Scientist: A lone tryptophan stands out in this site, among many leucines and phenylalanines. It belongs to a globin domain-containing protein from Lichtheimia, possibly just one domain of it.

The target sequence is MSTTSVDLLRRKKFTRTTSSPKQPTDEQIELVRSSWERVSELRQESDSAAISPAHAFGLAFYDALFALEPETRLLFNNIFPQARALTGMISCLTRAPAAVTAATTVQQLQQLGSRHAQYNVHPDHLALVGPAFVSALKQRLGTEYTPDIGDAWLSAHAFAAHHMRIGLVTQLAWDGRGHHSTSATCTIQ

The starting minibinder, 63 residues long, is MSEERKRRLRRLARKLIKQFTVFFISFAYFFSEEEFPEYFKEADKYLDKLIKNIEKNLKKILK

Predicted complex (target, then binder):
């Protein structure tokens, strides 16, 4: 028995099926928007009257992050204003008019990735922030949480991060090929 | 603190900075980039502040 066709197909699969995440569906994009609206509205009995439900989500996010990796707490001295800023930004972004949000194209994501080359985007880069975000969604939505909501939030990120990384890698290769002097390396920094 | 722990804390800080960056920028993109570039500018400001705060606290810990 030779190792030819089965091994070749298996090697092809490993090489090619570490494949792109699928673009999130319109339904998933709407789940992100609608679940955030609910997070912004749902008050729990334990909530401080002085804190909005959205701000409480931000505090829940940092609590989940610190539970997943306790040493991350050392990197923050006061999460209260950062939690408010995080949730304020999410609220502003999810209120953008749907009629003017053009369908995201692969090319636009790749251009965004090349503009942010200094961050070196990689698909593995959600191992703490992703689970912490989903944990905060579960906590704040309670019985309204479904796995579809968590999947929608992570799917949007996985698709975007993948194509932003292609843009980054393409830009670094063009910079390296377009010159072999020290001035071309400045665009990487 | 030990040199091993210092190296681990530096790796953790870089890992966290990258994850915040990717999560916020990727999330903002699906809602606003082409039509509302001011939201991307605001996200970059928050990210810069977050990154600087993490780096400042890391320097304090490793001192």
């Amino acid at each position: 028995m030779s190792t030819t066709s089965v091994d070749l197909l298996r090697r092809k699969k490993f090489t090619r099926t570490t494949s792109s995440p699928k673009q999130p569906t319109d339904e998933q994009i709407e789940l992100v928007r609608s679940s955030w609206e609910r997070v912004s509205e749902l008050r729990q009995e334990s909530d401080s009257a002085a804190i909005s439900p959205a701000h409480a989500f931000g505090l829940a996010f940092y609590d989940a992050l610190f539970a997943l990796e306790p040493e991350t707490r050392l990197l923050f001295n006061n999460i209260f204003p950062q939690a408010r800023a995080l949730t304020g930004m999410i609220s502003c972004l999810t209120r953008a008019p749907a009629a003017v949000t053009a369908a995201t194209t692969v090319q636009q994501l790749q251009q965004l990735g090349s503009r942010h080359a200094q961050y070196n985007v990689h698909p593995d880069h959600l191992a703490l922030v992703g689970p912490a975000f989903v944990s905060a969604l579960k906590q704040r939505l309670g019985t309204e949480y479904t796995p579809d909501i968590g999947d929608a939030w992570l799917s949007a990120h996985a698709f975007a991060a993948h194509h932003m990384r292609i843009g980054l890698v393409t830009q670094l290769a063009w910079d390296g090929r377009g010159h072999h002097s020290t001035s071309a390396t400045c665009t990487i920094q | 603190m030990s040199e091993e722990r210092k190296r681990r804390l530096r790796r953790l800080a870089r890992k966290l900075i990258k994850q915040f960056t990717v999560f916020f920028i990727s999330f903002a993109y699906f809602f606003s980039e082409e039509e509302f570039p001011e939201y991307f500018k605001e996200a970059d400001k928050y990210l810069d502040k977050l990154i600087k705060n993490i780096e400042k606290n890391l320097k304090k810990i490793l001192k």

How do they fit together?

Colleague: The binder has two helices joined by a loop. Its first helix runs from target E71, which pairs with binder R5 and R8, to that tryptophan, W153, which meets binder F27. The second lies along target L75, M89 and L93. All structures and binding outcomes here are computational estimates, and none has been measured.

Scientist: What happens when the binder takes F30Y, E35L and F36M?

Colleague: The candidate is level with the start by the score, so the start remains the current lead. Y30 rests on target P24 and A156 as phenylalanine does. In the loop, M36 gives up target A96 and P97, and L35 finds no lasting partner.

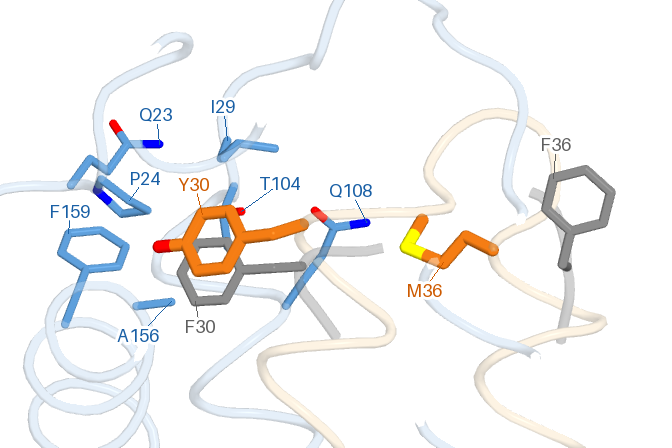
F30Y and F36M near target P24 and A156, with old side chains gray, new ones orange and target residues blue. Here and below, any dashes link polar atoms that lie close in one sampled model; the text goes by what most predictions agree on, which may be fewer bonds.

Scientist: What about S32L, Y39F and I54F?

Colleague: That is far inferior by the score. In the current lead, Y39 lies against target C92 and L93, I54 against L75 and F76, and S32 grazes T101. The candidate cannot be placed reliably on the target, so the cause is unclear.

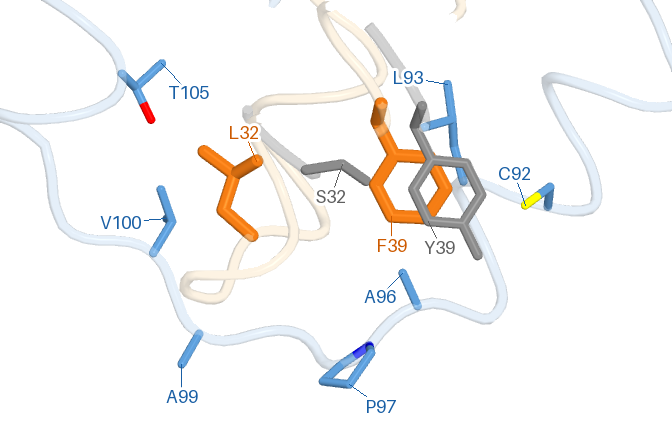
Y39F and S32L with target C92, L93, A96 and P97.

Scientist: And F30L, N57D and L58F?

Colleague: By the score, this candidate is inferior. L30 keeps target A156, trades P24 for I29 and makes a backbone hydrogen bond with A99. On helix 2, D57 bonds to target Q82 and the N77 backbone instead of the L75 backbone, while F58 stays on L75. A charge beside that greasy patch may be costly, but no edit is isolated.

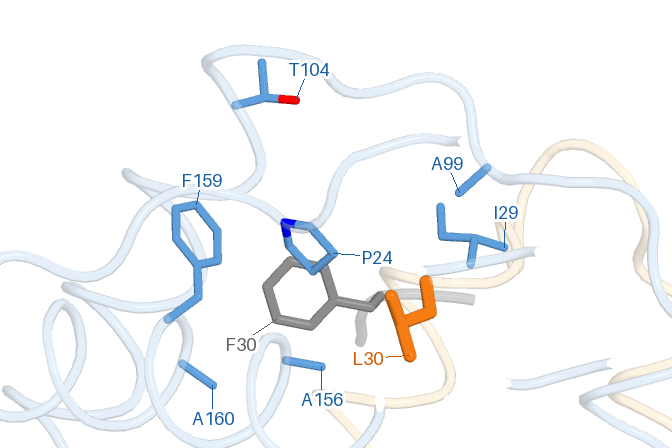
F30L with target P24, I29, A99 and A156.

Scientist: How do A13D, L16F and F20V fare?

Colleague: They make a far inferior candidate by the score. Binder F20 nestles among target F61, Y62, F76 and V129, whereas valine only brushes V129. F16 loses target T72, and D13 brings a charge where alanine sits against L75. An underfilled aromatic pocket and a poorly placed carboxylate are both plausible costs.

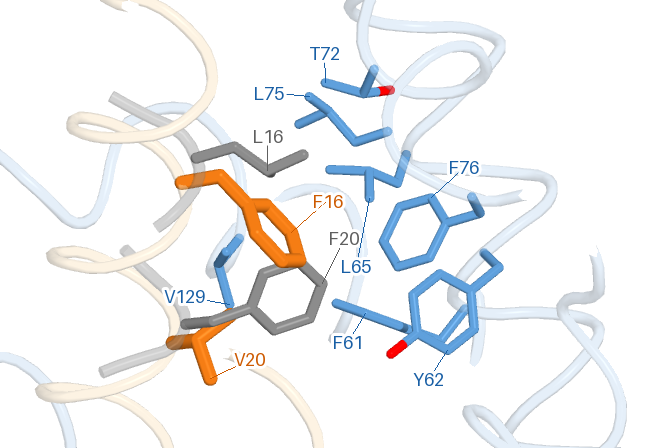
L16F and F20V with target F61, Y62, L65, F76 and V129.

Scientist: What comes of F40N with Y46F?

Colleague: The pair is superior by the score, and both edits pass into the current lead. On helix 2, F46 keeps target A85 and M89 and adds L86, so dropping the hydroxyl may suit this nonpolar patch. N40 gives up phenylalanine's contact with target L112, and binder I51 reaches Y119. The credit cannot be divided.

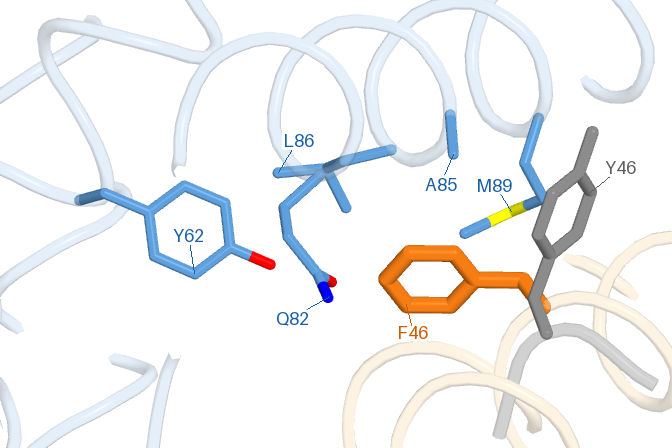
Y46F with target A85, L86 and M89.

Scientist: What do F30I and N57T do to that design?

Colleague: The score is about unchanged, so neither is kept. I30 holds target A156 and F159 but releases P24 and V100. T57 still touches target L75 without asparagine's hydrogen bond to its backbone, which suggests that bond is dispensable.

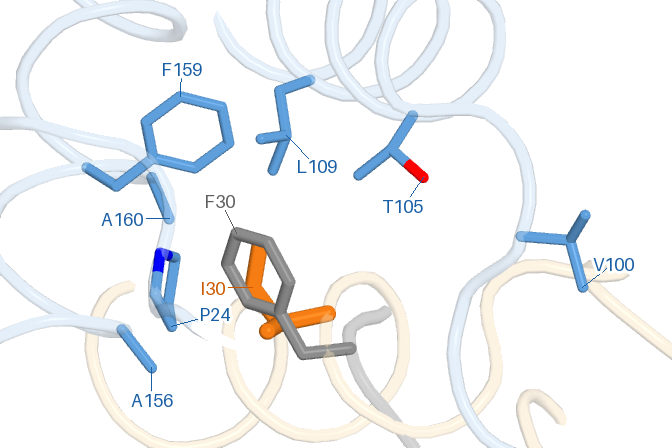
F30I with target P24, V100, A156 and F159.

Scientist: How about I25R, F30L and E33G?

Colleague: This candidate is superior by the score and becomes the current lead, carrying all three forward. R25 keeps target L112, probably through its hydrocarbon stem, but loses M164. L30 retains target P24, A156 and F159, dropping V100. G33 hardly meets the target, though glycine may let the loop settle, since binder E34 now reaches Q108. Binder S26 also gains target A160, and Y29 gains L112. F30L appears in an inferior candidate too, so leucine cannot simply take the credit.

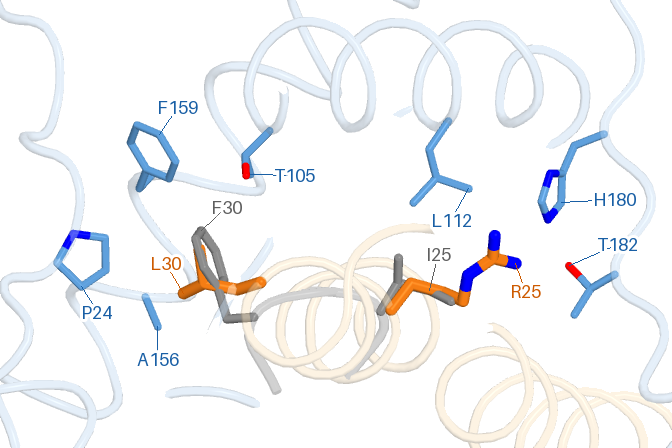
F30L and I25R with target P24, L112, A156 and F159.

Scientist: Where do Q19N, Y29M and E35T land?

Colleague: They tie with the current lead by the score, and it stays. N19, though shorter, preserves glutamine's hydrogen bonds to the backbone of target L128 and V129. M29 covers target Q108, L109 and L112 as tyrosine does, and T35 remains peripheral.

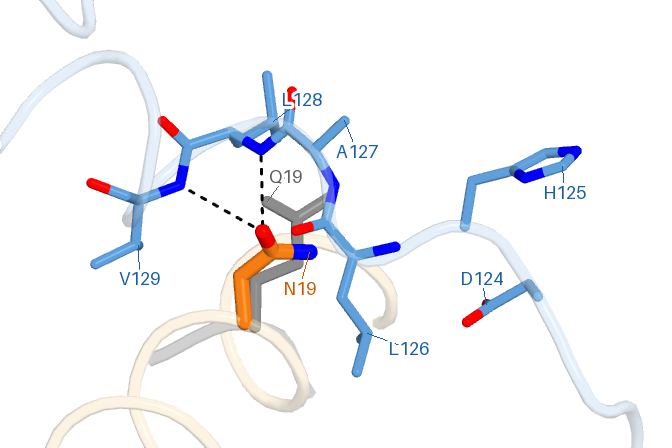
Q19N with target L126, L128 and V129.

Scientist: And Q19F, A28R and K41A?

Colleague: The result is inferior by the score. F19 touches target H125, L126, V129, F133 and H157, but its ring cannot make those backbone hydrogen bonds, which may leave polar groups unsatisfied. R28 loosens alanine's contact with target L93, another possible cost. Position 41 has no stable partner either way.

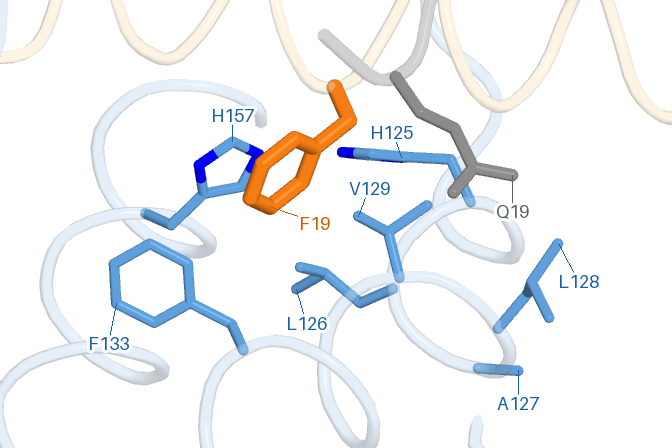
Q19F with target H125, L126, V129, F133 and H157.

Scientist: What is the effect of S32Y, K45W and I51F?

Colleague: By the score they are inferior. Where serine only skims target A96 and P97, Y32 lies on L93 and A96 and hydrogen-bonds to the C92 and L93 backbone. However, W45 and F51 add bulky hydrophobic groups with no steady partner, and binder F20 loses target F76 while R25 loses L112. Those losses may outweigh the new bonds.

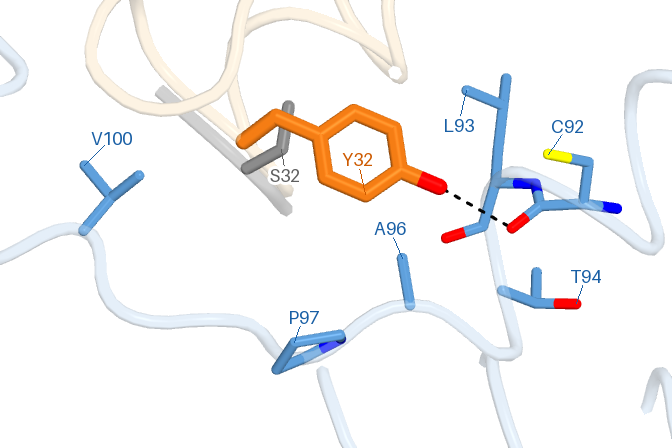
S32Y with target C92, L93 and A96.

Scientist: What about F36H, E38R and E42Q?

Colleague: The score hardly moves, so the current lead stands. H36 keeps target P97, Q42 keeps C92, and position 38 stays free of the target with either charge. This stretch of loop and helix 2 seems tolerant of polar side chains.

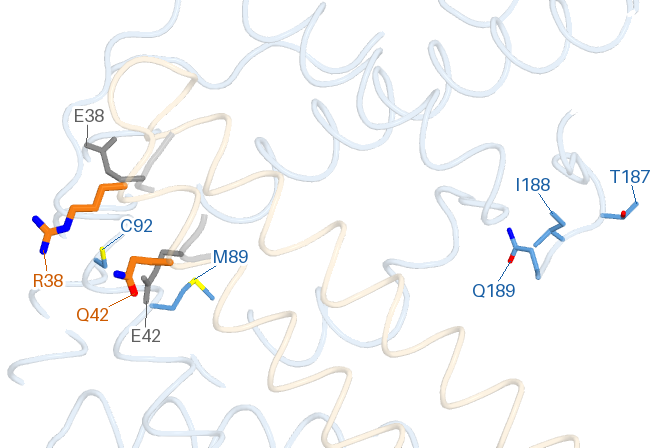
E42Q and E38R with target M89 and C92.

Scientist: And F31L with E42K?

Colleague: That pair is comparable by the score and is not adopted. At the end of helix 1, L31 leaves target I29, V32 and R33 for L93 and T94, apparently an even exchange. K42 still touches target C92, so that contact seems indifferent to charge.

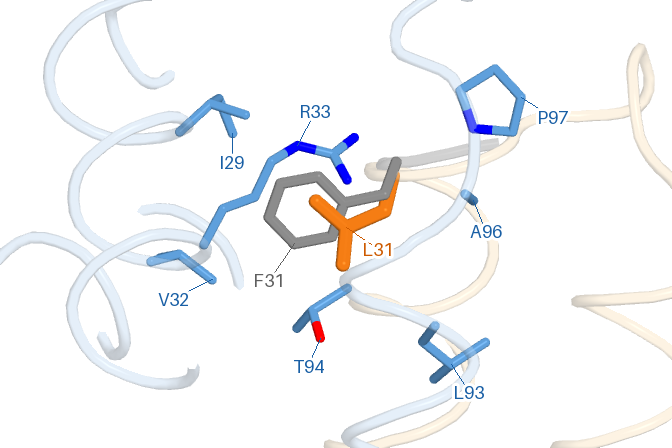
F31L with target I29, V32, R33, L93 and T94.

Scientist: How do S26A and I51V compare?

Colleague: They match the current lead by the score without replacing it. Serine sits against target A160, while A26 only grazes A160 and H157. V51 loses an already faint touch on target Y119. Neither trim appears to remove much.

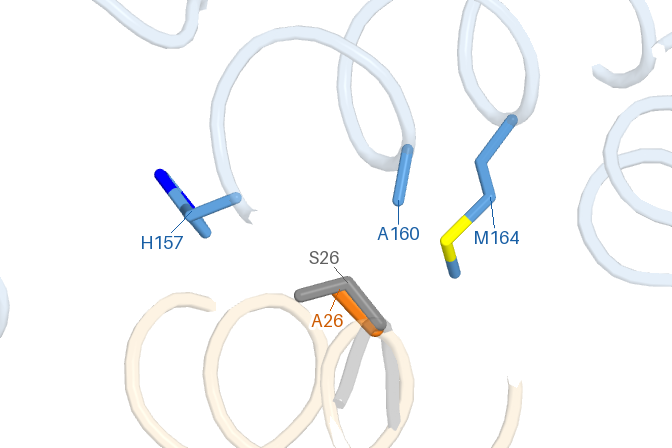
S26A with target H157, A160 and M164.

Scientist: What does Q19E do together with F31L?

Colleague: It leaves the score much the same, and the current lead holds. E19 keeps the hydrogen bonds to the target L128 and V129 backbone and adds A127, while L31 again moves to L93 and T94. Glutamine, asparagine and glutamate all offer an oxygen that can accept backbone hydrogen bonds, which may be what position 19 needs.

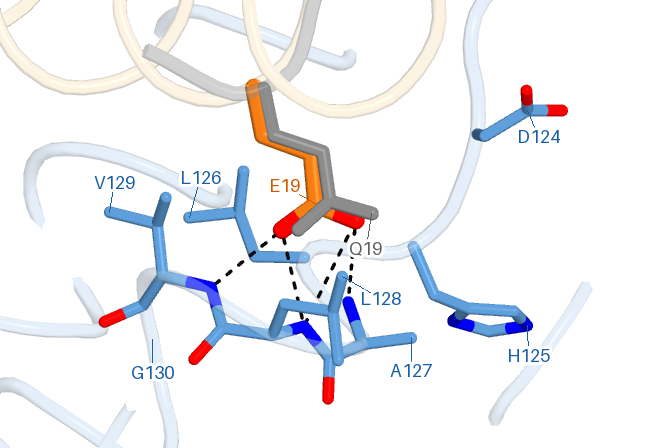
Q19E with target A127, L128 and V129.

Scientist: What happens with A13F and S26Y?

Colleague: The candidate comes out inferior by the score. Despite its size, F13 makes less contact with target L75 than alanine does. Y26 adds target L109 and A156 to A160, but binder V22 loses A161. Large rings on this face of helix 1 may prevent a close fit, though either edit could be responsible.

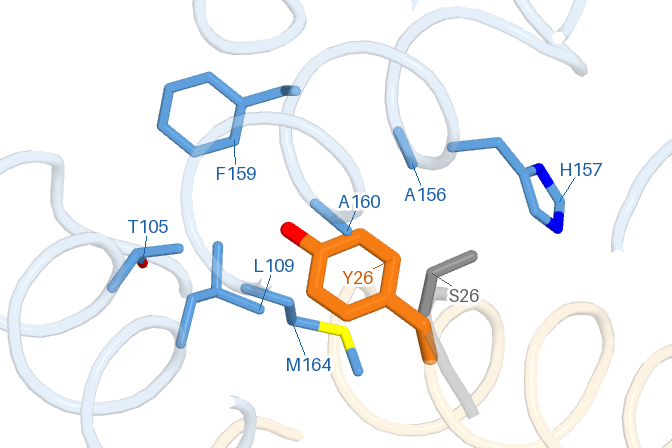
S26Y with target L109, A156 and A160.

Scientist: And R5F, E38G and F46H?

Colleague: This combination is inferior by the score. F5 exchanges the salt bridge with target E71 for contact with L74. The more polar H46 keeps only target M89, losing A85 and L86, consistent with a patch that prefers a nonpolar ring. Position 38 still has no partner, but glycine could weaken helix 2.

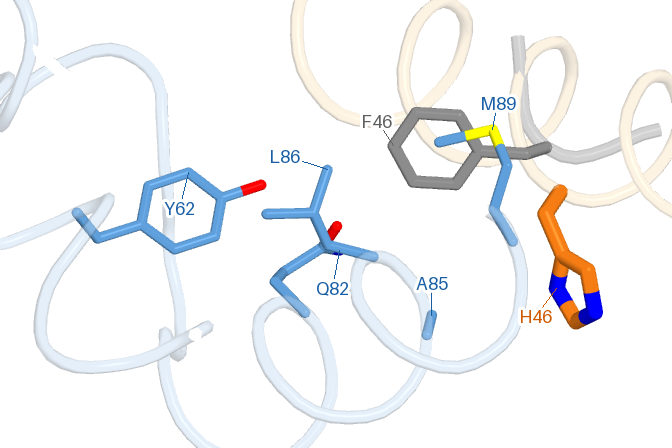
F46H with target A85, L86 and M89.

Scientist: How do F20L, F24H and L50E turn out?

Colleague: By the score, the set is inferior. Like valine, L20 reaches only target V129, abandoning F61, Y62, L65 and F76. H24 retains target L86 and M89 but loses I90 and F133. E50 stays on target F76 and gains hydrogen bonds to Y62 and Q82, which apparently do not repay the lost hydrophobic packing.

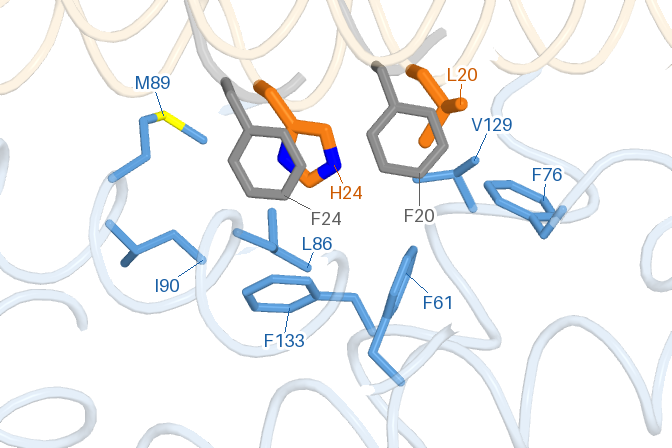
F24H and F20L with target F61, F76, I90, V129 and F133.

Scientist: Which design is best overall?

Colleague: The one carrying I25R, F30L, E33G, F40N and Y46F. It is far superior to the start by the score, and its interface is predicted with confidence.

Its sequence is MSEERKRRLRRLARKLIKQFTVFFRSFAYLFSGEEFPEYNKEADKFLDKLIKNIEKNLKKILK

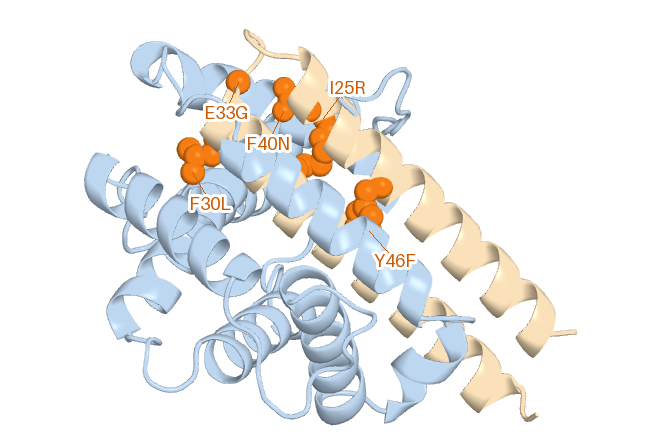
The whole final complex, with the target pale blue, the binder pale orange and side chains differing from the start as orange spheres.

Scientist: So what does this target want from a binder?

Colleague: The predictions favor a hydrophobic core built on phenylalanines: binder F20 against target F61, Y62 and F76, F24 against I90 and F133, and F46 against A85, L86 and M89. F23 and F27, never varied, extend it to target W153, while L12, L16 and I54 cover the patch around L75 and F76. The predictions also favor a hydrogen-bond acceptor at binder 19 for the target L128 and V129 backbone, small side chains at 13 and 26, and arginine near target E71. Binder 29, 30 and 31 accept aromatic or aliphatic groups, and 36, 38 and 42 tolerate polar ones.

Because the edits come in groups, the cautions are inferences. The predictions disfavor shrinking F20, putting histidine at 24 or 46, placing a ring at 13, 19 or 26, and adding hydrophobic bulk that finds no partner.